Engineer: Which surface does this minibinder cover on its target, a Eubacteriales inclusion body protein?
Target: MSDKLKETQNPEAVSEQDATIASSGFLSRRGLLAEFEFQTLQPTNTSGATSIPLTTTPTTIACLTGDDALNILDVCSRVWLTATVGWQAINNADGEEKVDILFKIFRDAPVTGSLIFSCRQSADADEDDLATTTFTHVDLPLLPIDPCDKHCHKKVSYFLTAELPLAGSQANVIGPITFTGAQILPNPK
Starting binder: GDHYQVEVPPYESREEAEAQAEQLAALVRRMQPDATVELYEEDGKIYVDIILPDGDIDTFIFRN

Backbone model:
């Protein structure tokens, strides 16, 4: 094993591999944000704020649609989604000590659209616990984009829902609610 | 500046489709006060039109 193997494995100075990586535009495509959309429903959970009582049926608590929909420019675009949701588990007379909340993200339609993410969190209902749930996800919508059709810009909408998986549980979304989507273009090949 | 239209996959009941359409309309009205949101029924389907200030229209069509 000589310097030739060391040069091919990890060339440290002015190697053709290092120059090729730099010249390929790898650094110029990193973090390329084509579009950022968001919805912020009440950044705090102060008195008089939004209170959304939850049921076992999914409730849409935020969405990226209309002016906030994403215009997908490439079949391989990625959408980086983030959410922050404040909620409160509520003590009920049935003596439940924990409440589970289930968050979901749907692409294109609430409930019957594509389920692209879900997460479940618990909070202690005995003291009417306040909780803040924060999560991120990356969606690959893979929309059919015809580069020869100038009307090939495809809108995609996202819907953030919350529900109680167990009947008899009680909880409210009380804010904050922040839901964001960022379109990241694919790296060139 | 175009017409974006989505025919939403069907819900299990008419009541659910109506509830989801009403939720969407209410949420958009709250969050996008410069948009005009019209909720109406035509041919057994429920339409939510989101008319943006620049004249673009996004339409969601709910059904069961």
């Amino acid at each position: 094993m000589s310097d030739k193997l060391k040069e091919t494995q990890n060339p440290e100075a002015v190697s053709e591999q290092d120059a090729t990586i730099a010249s390929s535009g790898f650094l110029s495509r990193r973090g390329l944000l084509a579009e950022f959309e968001f919805q912020t429903l009440q950044p705090t959970n102060t008195s008089g704020a939004t209170s959304i009582p939850l049921t076992t049926t999914p409730t849409t608590i935020a969405c990226l649609t209309g002016d906030d929909a994403l215009n997908i420019l490439d079949v391989c675009s990625r959408v980086w989604l983030t959410a922050t949701v404040g909620w409160q588990a509520i003590n009920n007379a049935d003596g439940e000590e924990k409440v589970d909340i289930l968050f979901k993200i749907f692409r294109d339609a609430p409930v019957t659209g594509s389920l692209i993410f879900s997460c479940r969190q618990s909070a202690d209902a005995d003291e009417d616990d306040l909780a803040t749930t924060t999560f991120t996800h990356v969606d690959l919508p893979l929309l059919p984009i015809d580069p020869c059709d100038k009307h090939c810009h495809k809108k995609v909408s996202y819907f953030l829902t919350a529900e109680l998986p167990l009947a008899g549980s009680q909880a409210n979304v009380i804010g904050p609610i922040t839901f964001t989507g960022a379109q990241i273009l694919p790296n060139p090949k | 500046g175009d017409h974006y239209q989505v025919e939403v996959p069907p819900y299990e009941s008419r009541e659910e489709a109506e509830a989801q359409a009403e939720q969407l309309a209410a949420l958009v009205r709250r969050m996008q006060p410069d948009a005009t949101v019209e909720l109406y029924e035509e041919d057994g389907k429920i339409y939510v039109d989101i008319i943006l200030p620049d004249g673009d229209i996004d339409t969601f069509i709910f059904r069961n």

Analyst: It covers several strands and their neighbouring loops. The binder's first helix lies along the target's Pro58 to Cys63 stretch and reaches Leu41. Its loops meet the target's Ala109 to Thr112 and Thr65 to Asp68, while its strands face Gly66, Lys155 and Phe159. Every structure and outcome here is computed, not measured.

Engineer: What happens with asparagine in place of the binder's Gln32?

Analyst: That mutant scores far below the starting design. From a binder loop, Gln32 hydrogen-bonds to the target's Asp68 and the backbone of Thr65 and Asp67. Asparagine keeps the amide but is one carbon shorter, so it may fall short of those partners. The mutant has no reliable placement to confirm this.

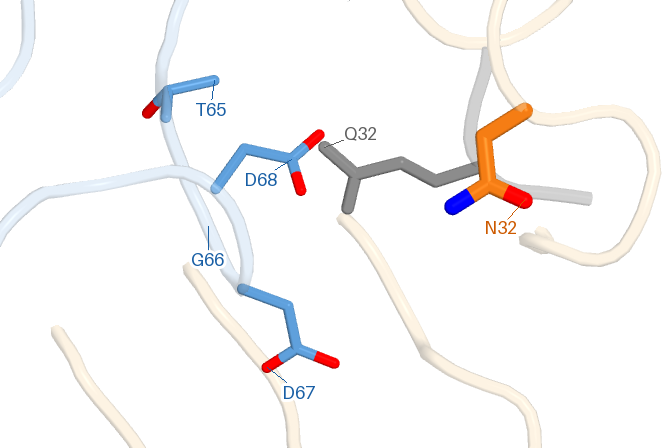
Asparagine in place of Gln32 near target Thr65, Asp67 and Asp68, with the old side chain gray, the new orange and target residues blue. In every panel, a dashed line is a polar contact in that particular model; the text counts only contacts that most of the models share.

Engineer: And glutamate in place of Asp2, threonine in place of Val6 and glutamine in place of Leu52?

Analyst: Together they are predicted to improve binding, and this becomes the current lead. Glu2 hydrogen-bonds to the target's His151, which aspartate only grazed. Thr6, like valine, just brushes the target's Asp108. On the binder's third strand, Gln52 keeps leucine's contact with the target's Asp67 but loses Gly66. A polar group may suit that acidic neighbour, though no edit can be credited alone.

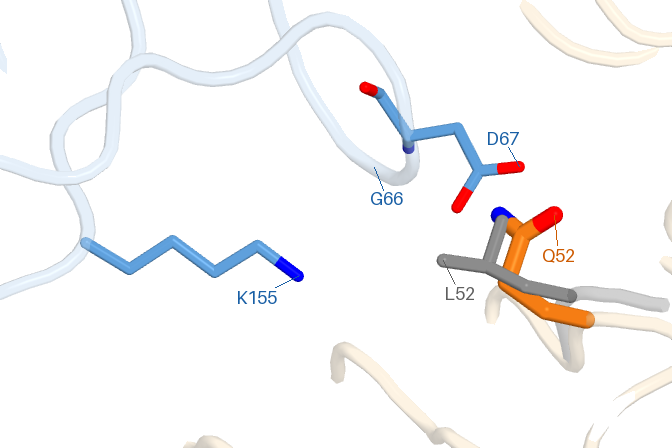
Glutamine in place of Leu52, with target Gly66, Asp67 and Lys155.

Engineer: What about isoleucine in place of Phe60, on the binder's fourth strand?

Analyst: It scores far below the current lead. Phenylalanine rests against the target's Thr65 and Phe159, whereas isoleucine touches only Thr65. Both are hydrophobic, so the ring's reach and its pairing with another aromatic probably matter.

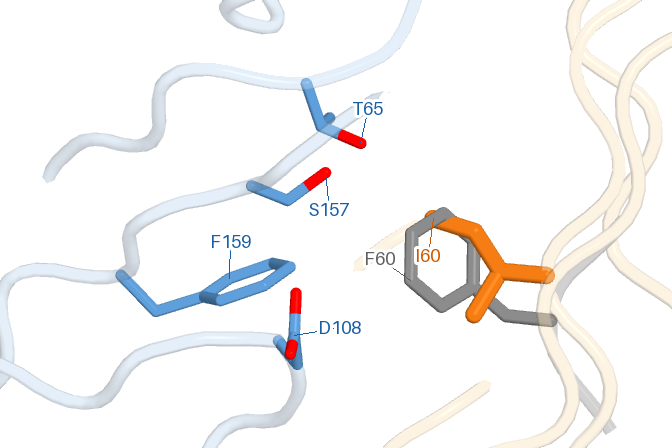
Isoleucine in place of Phe60, with target Thr65, Ser157 and Phe159.

Engineer: Suppose we combine asparagine in place of Pro9, glutamate in place of Leu27 and arginine in place of Gln32?

Analyst: The prediction is greatly impaired binding, with no dependable complex. The binder's Pro9 lay against the target's Thr112 and made a backbone hydrogen bond to it, Leu27 covered Thr60 to Cys63, and Gln32 bonded to Thr65 and Asp68. Burying a charge at position 27 could be costly, but the three effects are entangled.

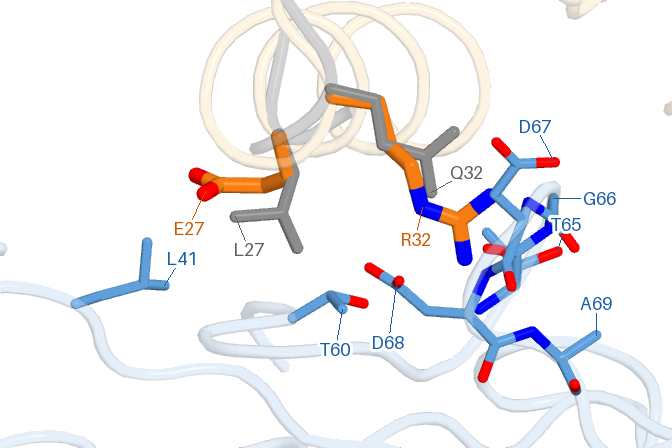
Arginine in place of Gln32 and glutamate in place of Leu27, laid onto the earlier pose near target Thr60, Thr65 and Asp68.

Engineer: How does glutamine in place of Leu27 fare alone?

Analyst: Far below the current lead, and its position on the target is uncertain. Leucine extends from the binder's helix onto the target's Thr60, Ile61, Ala62 and Cys63. That largely nonpolar patch probably offers an amide little in return for shedding its water.

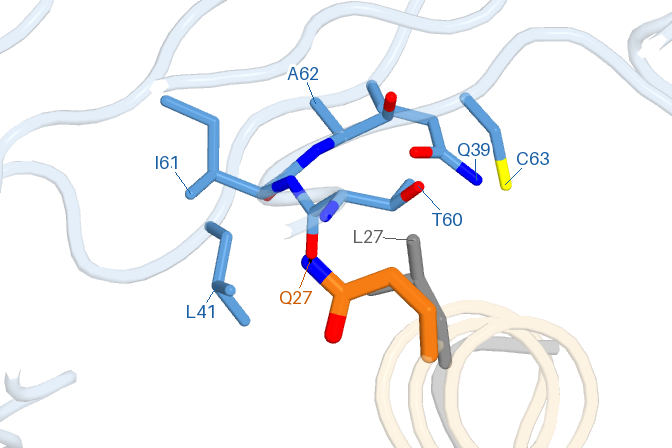
Glutamine in place of Leu27, with target Thr60, Ile61, Ala62 and Cys63.

Engineer: And serine in place of Asp58, on the binder's fourth strand?

Analyst: It scores about level, so Asp58 stays. Aspartate touches the target's Gly66 and forms a salt bridge with Lys155, while serine merely skims Gly66. The bridge apparently adds little, as is common for charge pairs that compete with water.

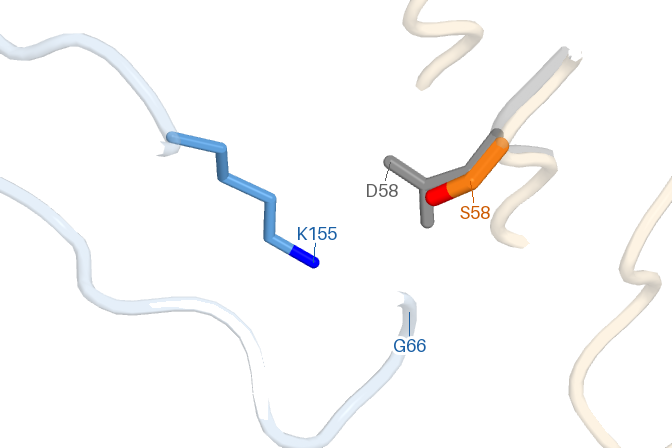
Serine in place of Asp58, with target Gly66 and Lys155.

Engineer: What about glutamine in place of Pro10, histidine in place of Tyr11 and isoleucine in place of Phe62?

Analyst: This mutant is predicted to impair binding severely and finds no trustworthy pose. The binder's Pro10 and Phe62 had only glancing contacts, but its Tyr11 lay against the target's Val111 and Thr112 and hydrogen-bonded to the Pro110 backbone. Losing tyrosine is the natural suspect, although the other edits could disturb the binder's own shape.

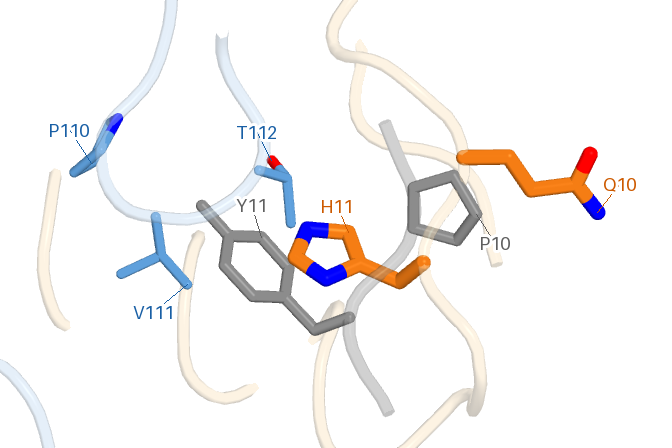
Histidine in place of Tyr11 and glutamine in place of Pro10, with target Pro110, Val111 and Thr112.

Engineer: Then valine in place of Gln20, tyrosine in place of Gln32 and histidine in place of Gln52?

Analyst: That combination scores far below the current lead, without a credible docked arrangement. The binder's Gln20, in the helix, hydrogen-bonded to the target's Pro58 backbone and touched Val111. Valine's side chain cannot make such a bond, and rings at 32 and 52 may fit the target's acidic loop poorly. No single cause can be picked out.

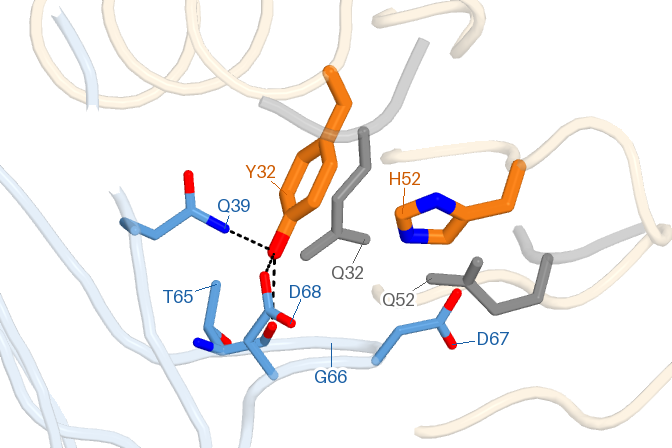
Tyrosine in place of Gln32 and histidine in place of Gln52, with target Thr65 to Asp68.

Engineer: What does arginine in place of Gln32 do by itself?

Analyst: It is predicted to impair binding. Arginine forms a salt bridge with the target's Asp68 but gives up glutamine's bond to the Thr65 backbone. The binder's Asp54 also ends up near the target's Asp67, a like charge. Taken with asparagine, this suggests that the site favors glutamine's particular length and bonding geometry.

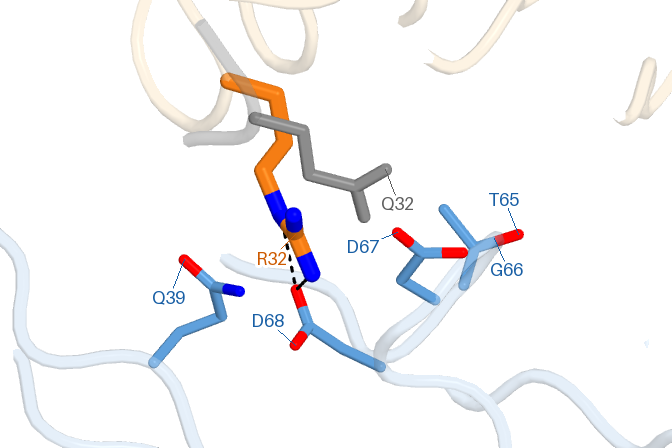
Arginine in place of Gln32, with target Thr65, Asp67 and Asp68.

Engineer: And isoleucine in place of Glu2, near the binder's N-terminus?

Analyst: Predicted binding is essentially unchanged, and Glu2 stays. Isoleucine loses the hydrogen bond to the target's His151 and makes no lasting contact. That bond therefore seems dispensable, and is a doubtful explanation for the earlier three-edit gain.

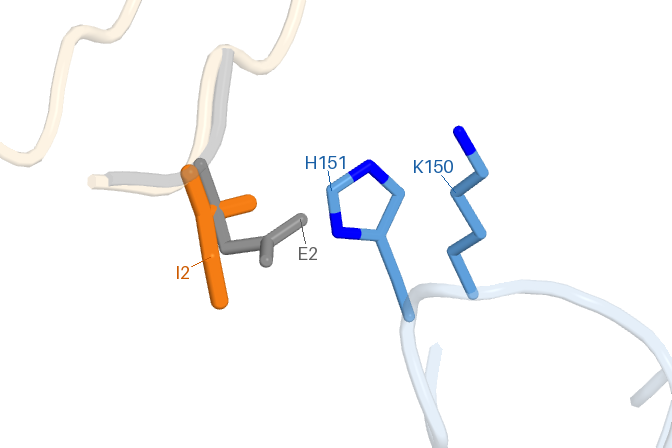
Isoleucine in place of Glu2, with target Lys150 and His151.

Engineer: How about methionine in place of Asp58?

Analyst: It scores above the current lead and replaces it. The salt bridge goes, but methionine still touches the target's Gly66 and Lys155 and adds Thr65 and Ala69. Since serine removed the charge without benefit, the gain likely comes from a long, flexible, nonpolar chain covering more surface.

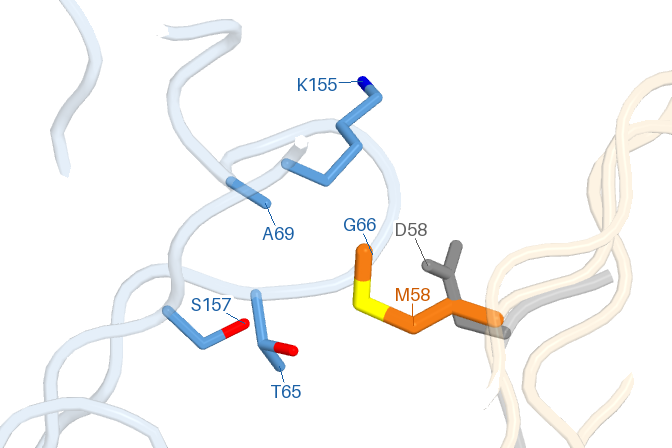
Methionine in place of Asp58, with target Thr65, Gly66, Ala69 and Lys155.

Engineer: And histidine in place of Gln52 on its own?

Analyst: The mutant scores below the current lead. Glutamine simply leans on the target's Asp67, while histidine adds contact with Gly66 and hydrogen bonds to Asp67 and its backbone. However, the binder's Asp54 and Asp56 now sit close to Asp67, and its Met58 loses the target's Ala69. Repulsion and lost packing may outweigh the new bonds.

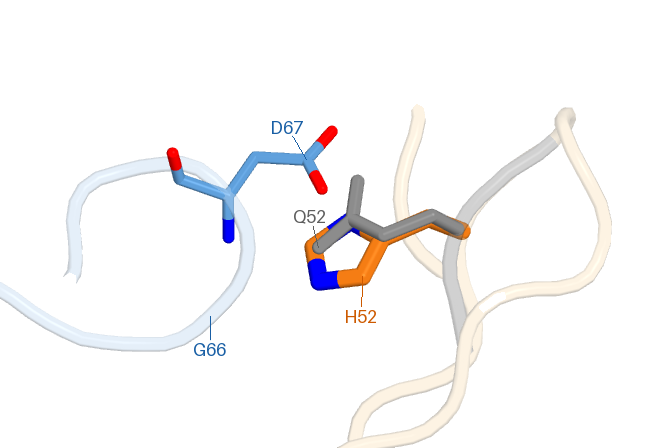
Histidine in place of Gln52, with target Gly66 and Asp67.

Engineer: What of aspartate in place of Glu2, aspartate in place of Gln20 and alanine in place of Gln23?

Analyst: A large impairment of binding is predicted, and the pose becomes unreliable. The binder's Glu2 has no persistent contact in the current lead, so the helix edits are likelier causes. Gln20 and Gln23 hydrogen-bonded to the target's backbone at Pro58 and Thr60. Neither new side chain normally donates a hydrogen bond, though their effects cannot be separated.

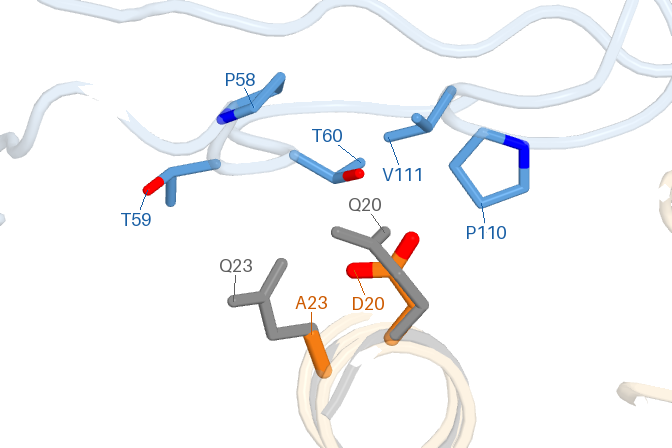
Aspartate in place of Gln20 and alanine in place of Gln23, laid onto the earlier pose near target Pro58, Thr60 and Val111.

Engineer: And tyrosine in place of Gln20?

Analyst: Binding is predicted to improve, making this the current lead. Like glutamine, tyrosine hydrogen-bonds to the target's Pro58 backbone and touches Val111, but it also nestles against Pro58 and Pro110. Aromatic rings sit well on prolines, so it plausibly adds packing without sacrificing the bond. The binder's Gln23, Gln32 and Phe60 gain contact too.

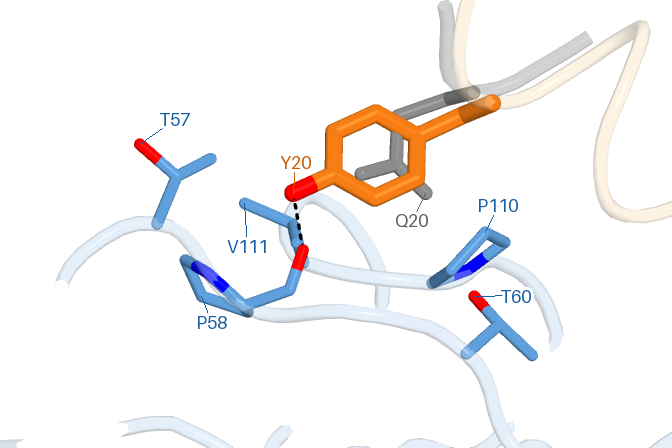
Tyrosine in place of Gln20, with target Pro58, Pro110 and Val111.

Engineer: What about phenylalanine in place of Leu27?

Analyst: That scores below the current lead. The ring keeps the target's Ile61 to Cys63 and reaches Gln39 and Leu41, but leaves Thr60. The binder's Arg30, Met31 and Gln32 each lose some contact, suggesting that the extra bulk displaces its neighbours. Alongside the glutamine result, this implies that size and nonpolar character both count.

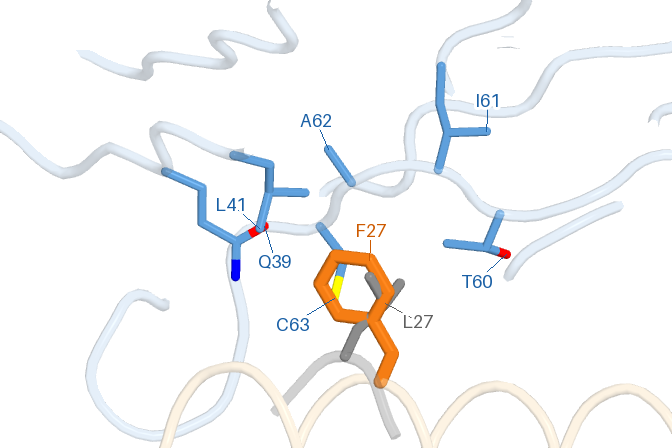
Phenylalanine in place of Leu27, with target Gln39, Leu41 and Thr60 to Cys63.

Engineer: Which design is best overall?

Analyst: The one carrying Glu2, Thr6, Tyr20, Gln52 and Met58. It scores far above the start, with a confidently predicted interface.
Final binder: GEHYQTEVPPYESREEAEAYAEQLAALVRRMQPDATVELYEEDGKIYVDIIQPDGDIMTFIFRN

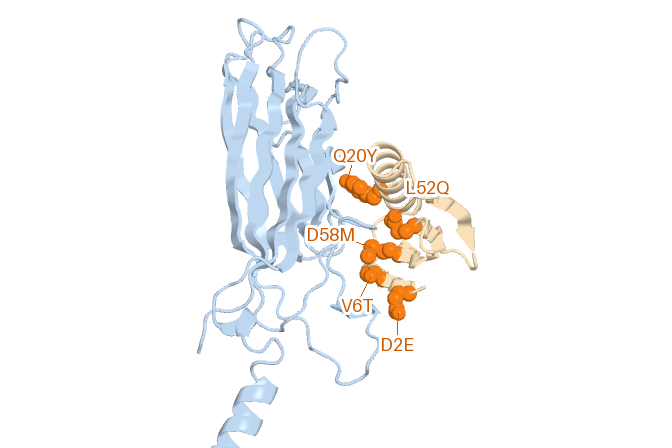
The final complex, with the target pale blue, the binder pale orange and side chains that differ from the start as orange spheres.

Engineer: So what does this target want from a binder?

Analyst: The predictions favor leucine at binder position 27 on the target's Thr60 to Cys63, phenylalanine at 60 against Phe159, and glutamine at 32 bonding to the Thr65 to Asp68 loop. They also favor tyrosine at 20 between the target's prolines, methionine at 58 reaching Ala69, and glutamine over histidine at 52. The binder's Pro9, Tyr11 and Gln23 bond to the target and look worth keeping, though they were changed only in combinations. Position 2 seems tolerant.

They disfavor polar or bulkier side chains at 27, losing the ring at 60, a shorter or positively charged residue at 32, and edits that bring the binder's aspartates near the target's Asp67. Close-fitting packing and bonds to the target's backbone appear to count for more here than salt bridges.